Scientist: The target is a toxin from Cyanobacteriota: MNHFRISKLAEKDLEDIWIYLGQQNEILADQKIAQIFDKFPMLAQFPNMGTKRDELQTGIRSFPVKPYIIFYIQDSASLEIVRIFHQSRDIESQFLNDDM

The starting nanobody, numbered sequentially rather than by an antibody scheme, is: QVQLVESGGGLVQAGGSLRLSCAASGNIRNIAVLGWYRQTPGSQRELVATISATGGKWAGNTNYVDSVKGRFTISGDNAKNTVYLQMSSLKPEDTAVYYCNLLRYRIGSFPVDDYWGQGTQVTVSS

In silico complex, binder last:
């Protein structure tokens, strides 16, 4: 299957990015969101394009669309877009919500 | 709502060229991605190429799978709201039904809108 899903958290990540950028320039905000969004079909087709990030979460991969990073996981027959973060963010802390 | 109509398929000799068209009827919202996919009997649909649009205009952000890079070109005609796939140096392996797919994303709208055309047959003979 070559389709993808966007998690509810990733949908909110996209909205937050658009709001942040759109305060400055709505055209540039749309362009950046389009740059991110247009990678999803390619990642669904070729999930190994991104870098393994098992240190964050087993099975997760990352793919950059500067200054943002797409985090995704292959889920049986489809790809799930899990999160989308700015590269400057403390990414490790965003994935530490089990144990302890 | 959106309808997608593919055209331009047909029979062509290996080494030949075809141009597929995907005409969209309806509003291309803030953000859209149009993809060409292809499918052979007994296989899943596979991505071929994508082009994105913002503000109803095809911006020229394009992606290609490796098997078609250098041979296929995706482009848009904003006046006709149509996306083309120019296929050159065709090989028998390119024989498939080609589908266009439109993904529309509007900030705050869930889920993503997902539309498919009915497909157009491309047959490449040796």
């Amino acid at each position: 299957m070559n389709h993808f899903r966007i998690s509810k958290l990733a949908e909110k990540d996209l909205e937050d990015i658009w709001i942040y950028l759109g305060q400055q320039n709505e055209i540039l905000a749309d362009q950046k969101i389009a740059q991110i969004f247009d990678k999803f079909p390619m990642l669904a087709q070729f999930p190994n394009m991104g870098t393994k990030r098992d240190e964050l979460q087993t099975g997760i991969r990352s793919f950059p669309v500067k200054p943002y990073i797409i985090f995704y996981i292959q889920d049986s027959a489809s790809l799930e877009i899990v999160r989308i973060f700015h590269q400057s963010r403390d990414i490790e802390s965003q994935f530490l919500n089990d144990d302890m | 709502q959106v309808q997608l109509v593919e055209s331009g398929g047909g029979l062509v000799q290996a080494g030949g060229s075809l141009r597929l068209s995907c005409a969209a009827s309806g509003n291309i919202r803030n953000i859209a991605v149009l993809g060409w996919y292809r499918q052979t009997p007994g296989s899943q649909r596979e991505l071929v190429a994508t082009i994105s649009a913002t503000g109803g205009k095809w911006a020229g952000n394009t992606n290609y799978v490796d098997s078609v890079k250098g041979r296929f070109t995706i482009s848009g005609d904003n006046a006709k709201n149509t996306v083309y796939l120019q296929m050159s140096s065709l090989k028998p392996e390119d024989t498939a039904v080609y589908y266009c797919n439109l993904l529309r994303y509007r900030i705050g709208s869930f889920p993503v809108d997902d539309y498919w055309g009915q497909g157009t047959q491309v047959t490449v003979s040796s």

How does it sit?

Colleague: Its CDR3 covers a largely hydrophobic target patch including Phe4, Leu14, Trp18, Ile33 and Phe37. CDR1 and CDR2 lie along the helix bearing target Asp30 and Asp38, while the framework meets target Pro41, Met42, Gln45 and Phe46. All structures and outcomes here are predictions, with no measurements behind them.

Scientist: Would you expect Y105D/I107M/G108P, in CDR3, to destabilise the complex?

Colleague: Yes, it is likely much less stable. Binder Tyr105 and Ile107 originally cover target Leu14, Trp18, Ile33 and Phe37, but the mutant has no reliable placement. Burying aspartate there could be costly, though the three substitutions cannot be separated.

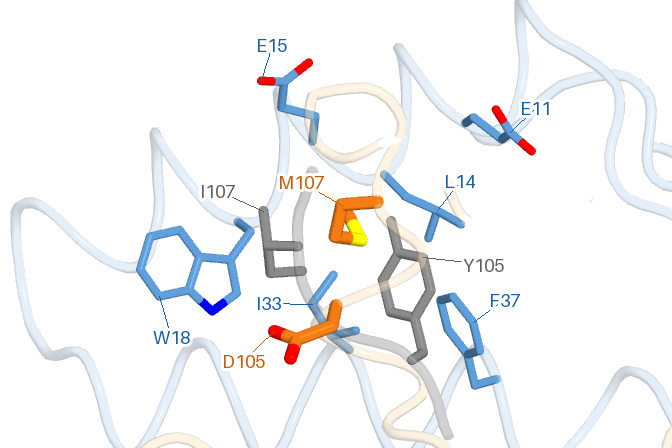
I107M and Y105D near target Leu14, Trp18, Ile33 and Phe37, with old side chains gray, new ones orange and target residues blue. In every panel, a dashed line is a polar contact in that particular model; the text follows the consensus of the predictions, so the two can differ.

Scientist: How would binding shift with L103D, also in CDR3?

Colleague: It would likely weaken greatly. The leucine rests against target Phe4 and Phe37; with aspartate, no convincing binding arrangement emerges. Those rings probably offer a charge nothing to replace its lost water.

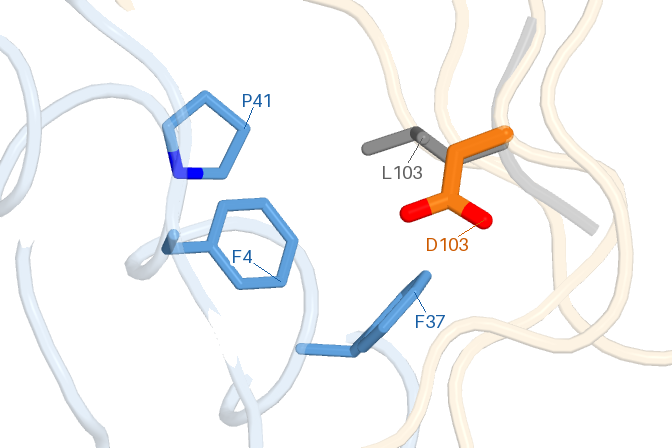
L103D, laid onto the earlier pose, near target Phe4, Phe37 and Pro41.

Scientist: Does T54V, in CDR2, make a weaker binder?

Colleague: Not weaker, just about equivalent in the prediction. Valine keeps threonine's contact with target Asp30 and adds Gln31. The two are similarly shaped, and the hydroxyl seems dispensable. The starting design remains our reference, the best so far.

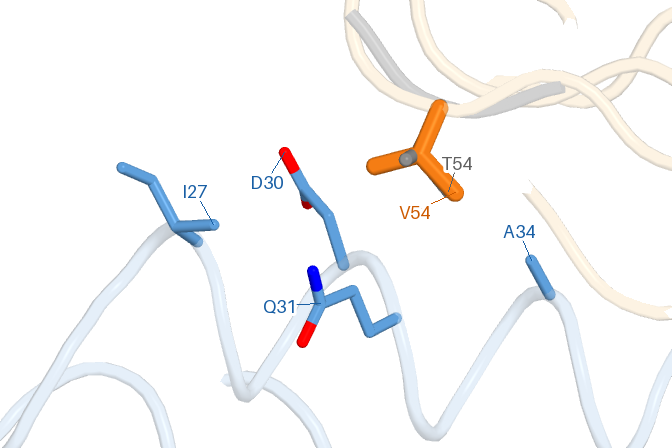
T54V near target Asp30 and Gln31.

Scientist: Would I31L/Y105F/G108Y, across CDR1 and CDR3, destabilise the complex?

Colleague: Yes, it is likely destabilised. Binder residue 31 trades target Ile33 and Ala34 for Asp30, and residue 105 loses target Leu14. The new Tyr108 reaches target Ile19, but perhaps cannot make up for the lost hydrophobic packing.

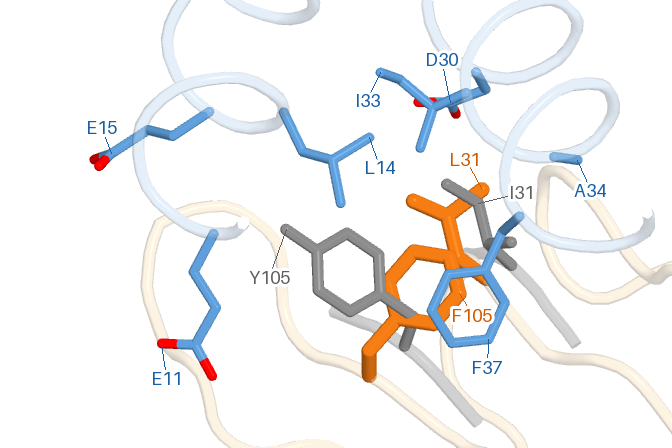
Y105F and I31L near target Leu14, Asp30, Ile33 and Phe37.

Scientist: How would binding shift with T54V/D114E?

Colleague: It would probably strengthen, so this becomes the reference. In CDR3, Asp114 has no lasting contact, whereas the longer glutamate hydrogen-bonds to the backbone of target Asn2. Valine again meets target Asp30 and Gln31; since it changes little alone, D114E is the likelier contributor.

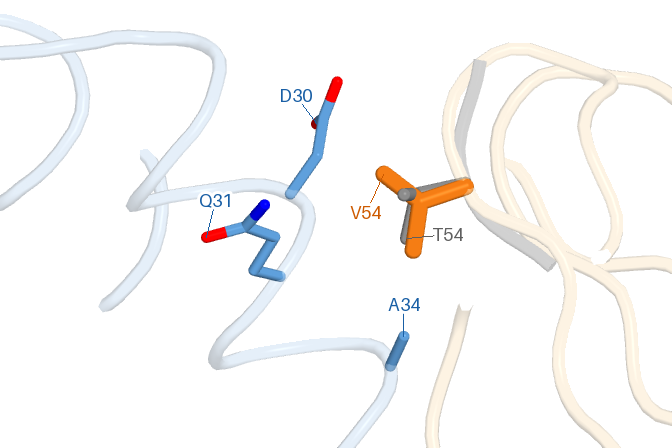
T54V near target Asp30, Gln31 and Ala34.

Scientist: Does I107R/G108P/F110W, in CDR3, make a weaker binder?

Colleague: Stronger, in fact, by prediction, and all three carry forward. Arg107 gives up isoleucine's contact with target Ile33, keeps Trp18 and forms a salt bridge with Glu15. Pro108 settles against that glutamate. Residue 110 leaves target Ile6 and Glu11 to span Leu14, Trp18, Ile33 and Phe37, and also hydrogen-bonds to Glu15. The trio seems to suit an acid beside a hydrophobic patch, though credit is shared.

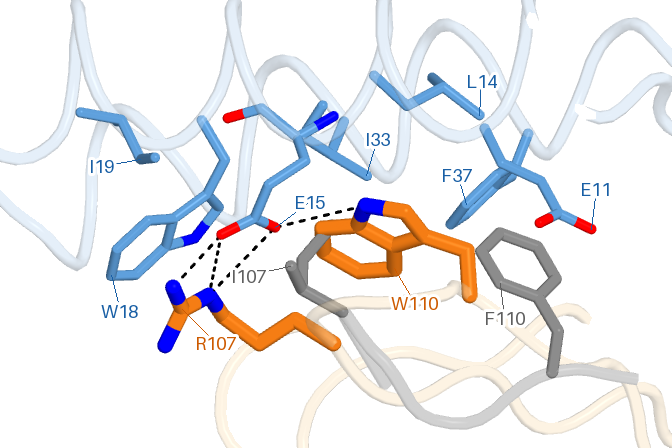
F110W and I107R near target Leu14, Glu15 and Trp18, with the old binder laid onto the new pose.

Scientist: Would N30L, in CDR1, destabilise the complex?

Colleague: Yes, that is likely. The asparagine hydrogen-bonds to target Asp30, which leucine only grazes, and binder Val33 loses target Asp38. A bulky nonpolar group may fit poorly beside the acid.

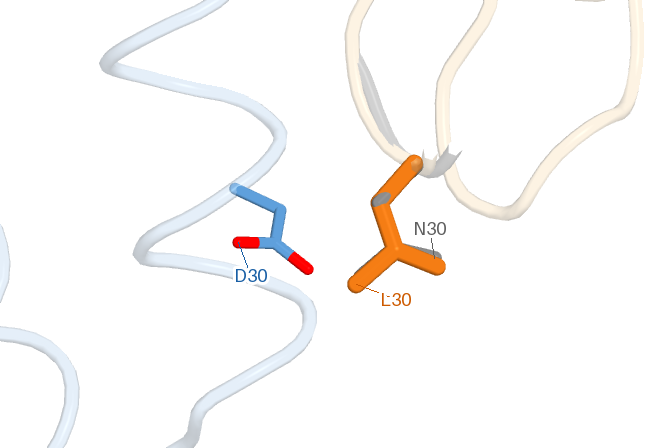
N30L near target Asp30.

Scientist: How would binding shift with Y105P?

Colleague: It would probably strengthen, giving a new reference. Proline keeps the tyrosine's contact with target Phe37, and binder Val112 regains that ring, although binder Asn30 and Asn63 each lose a hydrogen bond. Proline's restricted backbone may help shape CDR3.

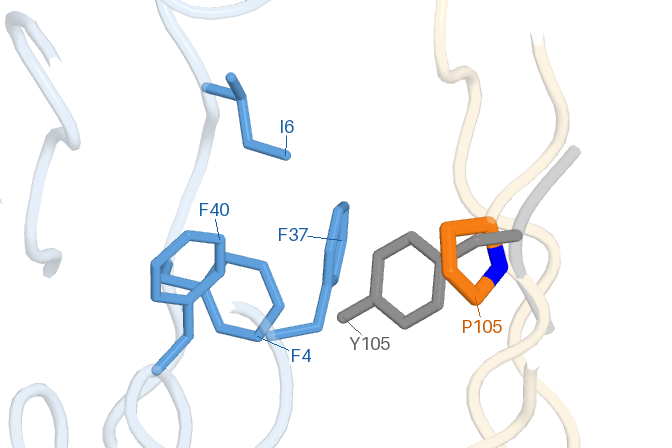
Y105P near target Phe4, Ile6, Phe37 and Phe40.

Scientist: Does V54T/P105R/P108Y make a weaker binder?

Colleague: Yes, a far weaker one is predicted. Residues 54 and 105 keep their partners, but residue 108 moves from target Glu15 to Trp18. Binder Arg107 switches to target Glu26, and binder Trp110 also releases Glu15. Removing both prolines may rearrange the loop.

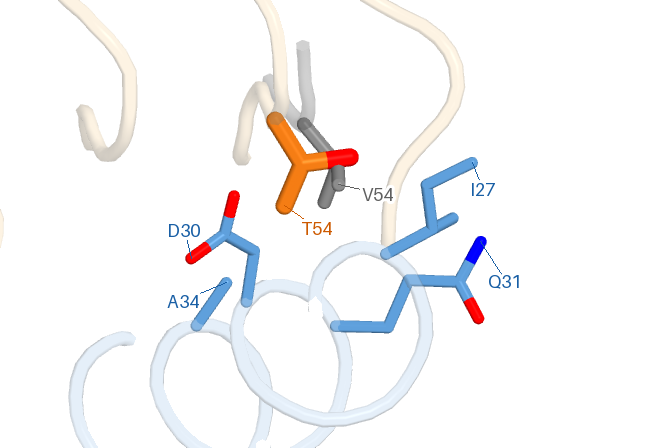
V54T near target Asp30 and Gln31.

Scientist: Would P108M alone destabilise the complex?

Colleague: Yes, it likely would. Methionine hardly reaches target Glu15, where proline sits snugly, and binder Arg107 loses its salt bridge. That suggests the proline positions its neighbour.

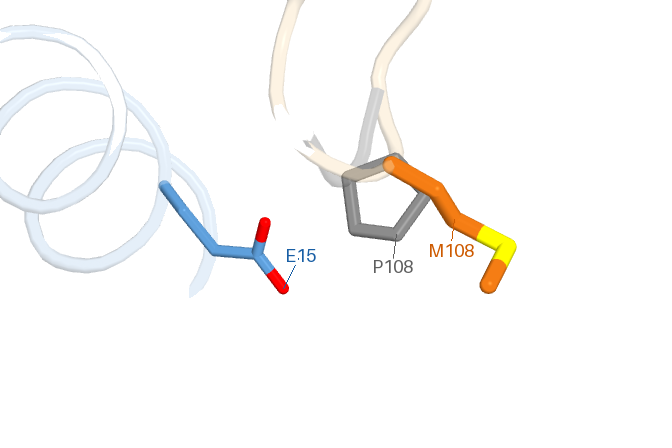
P108M near target Glu15.

Scientist: How would binding shift with I31V/P108R/S109L?

Colleague: It would likely weaken sharply. Val31 keeps isoleucine's partners, Arg108 takes over the salt bridge to target Glu15, and Leu109 gains target Leu14, Trp18 and Ile33. Yet binder Arg107 loses its bridge, and binder Pro105 leaves target Phe37. The new contacts may come at the expense of the loop's fit.

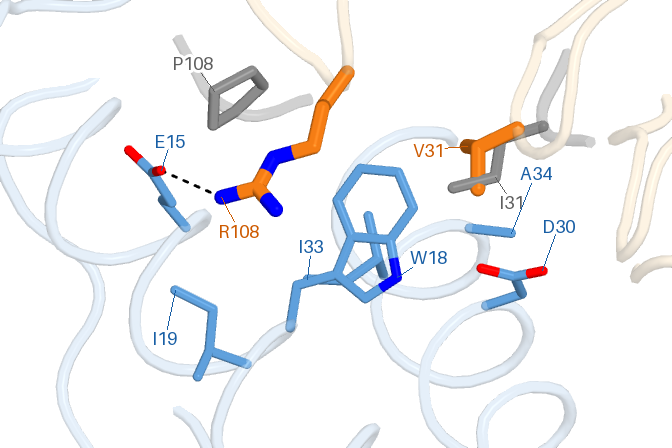
I31V and P108R near target Glu15, Trp18, Ile33 and Ala34.

Scientist: Does T50R, in CDR2, make a weaker binder?

Colleague: Yes, it is predicted to be weaker. Threonine only skims target Asp38 and Pro41, while arginine forms a salt bridge to Asp38 and presses on Pro41 and Met42. However, framework Leu47 loses its packing against target Met42 and Gln45, so the long side chain may crowd a useful neighbour.

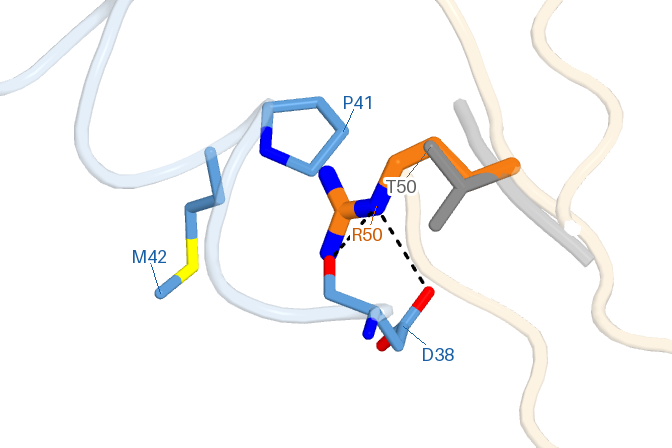
T50R near target Asp38, Pro41 and Met42.

Scientist: Would I28L/N30G, in CDR1, destabilise the complex?

Colleague: No, stability likely stays about the same, and the reference stands. Neither side chain at 28 engages the target steadily, and binder Asn30 by now only brushes target Asp30, so glycine presumably sacrifices little.

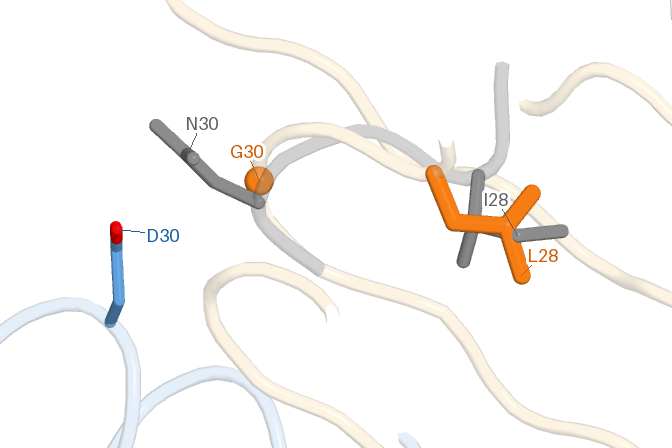
N30G and I28L near target Asp30.

Scientist: How would binding shift with S52F/R107V?

Colleague: It would likely weaken greatly. In CDR2, Phe52 lies more fully against target Ala34 and Asp38 than serine does. Val107 keeps target Trp18 but cannot pair with Glu15, which binder Pro108 also leaves. Losing that pairing is a plausible cause, though the added bulk at 52 may matter too.

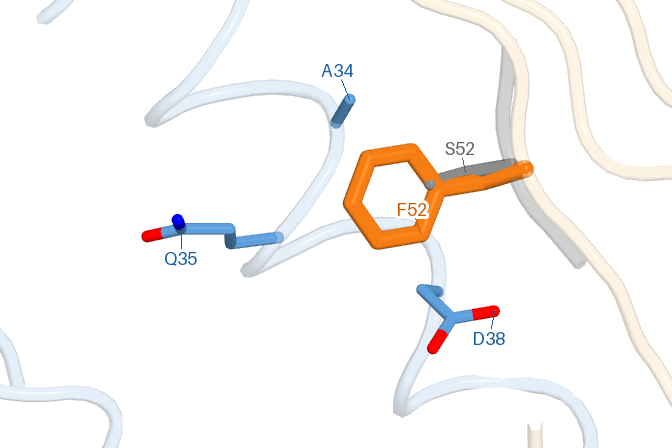
S52F near target Ala34, Gln35 and Asp38.

Scientist: Does N30G alone make a weaker binder?

Colleague: No, it is predicted to be equivalent, so the reference is unchanged. The faint contact with target Asp30 disappears. Since glycine is tolerated, leucine's earlier penalty may reflect its bulk more than the missing hydrogen bond.

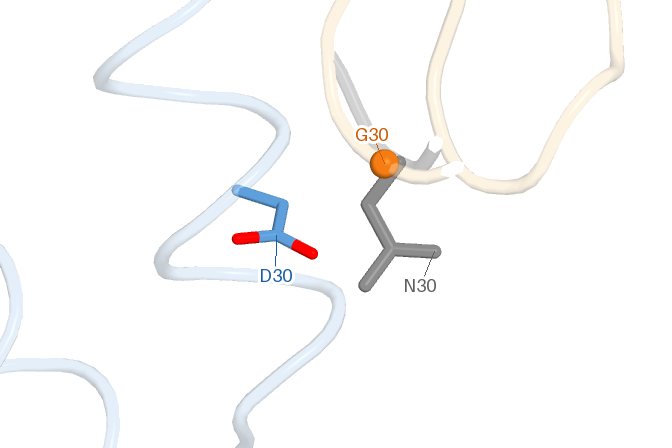
N30G near target Asp30.

Scientist: Would V33A/R107K destabilise the complex?

Colleague: Yes, likely by a large margin. In CDR1, the smaller Ala33 keeps target Phe37 but loses Asp38. Lys107 stays on target Trp18 yet makes no bridge to Glu15. Positive charge alone may not replace arginine's reach and geometry, although either substitution could be responsible.

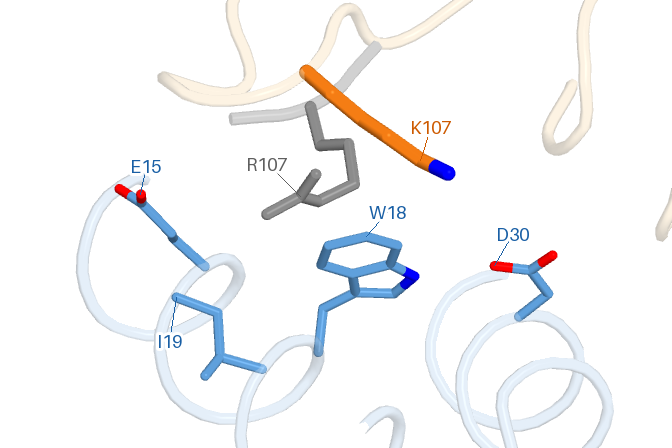
R107K near target Glu15 and Trp18.

Scientist: Which design comes out best overall?

Colleague: The one carrying T54V/Y105P/I107R/G108P/F110W/D114E, with a confidently modelled interface and far stronger predicted binding than the start: QVQLVESGGGLVQAGGSLRLSCAASGNIRNIAVLGWYRQTPGSQRELVATISAVGGKWAGNTNYVDSVKGRFTISGDNAKNTVYLQMSSLKPEDTAVYYCNLLRPRRPSWPVDEYWGQGTQVTVSS

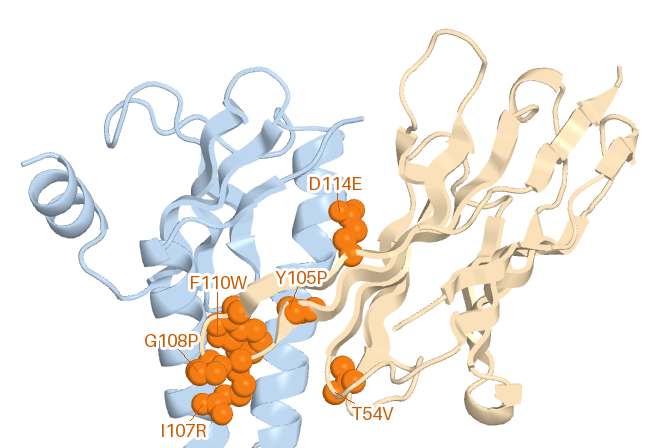
The final complex, target pale blue and binder pale orange, with side chains that differ from the start as orange spheres.

Scientist: So what does this target want from a binder?

Colleague: The predictions favor a CDR3 that grips target Glu15 while covering the hydrophobic surface nearby. That means arginine at 107 for the salt bridge, proline at 108 apparently to position it, and tryptophan at 110 over target Leu14, Trp18 and Ile33. They also favor nonpolar Leu103 against target Phe4, and Pro105 and Val112 against target Phe37. Glutamate at 114 seems helpful, though its contact with target Asn2 does not persist in the final model.

Elsewhere, binder Ile31 and Val33 pack along the target helix, Asn61 and Asn63 hydrogen-bond to target Asp38, and Leu47 and Val65 cover the stretch from target Pro41 to Phe46. Binder positions 28 and 54 tolerate the conservative swaps tried.

The predictions argue against aspartate at 103, leucine at 30, arginine at 50 and replacing Pro108. Extra contacts are no guarantee: every mutant that breaks the bridge between binder Arg107 and target Glu15 is predicted to bind more weakly, whatever it gains elsewhere.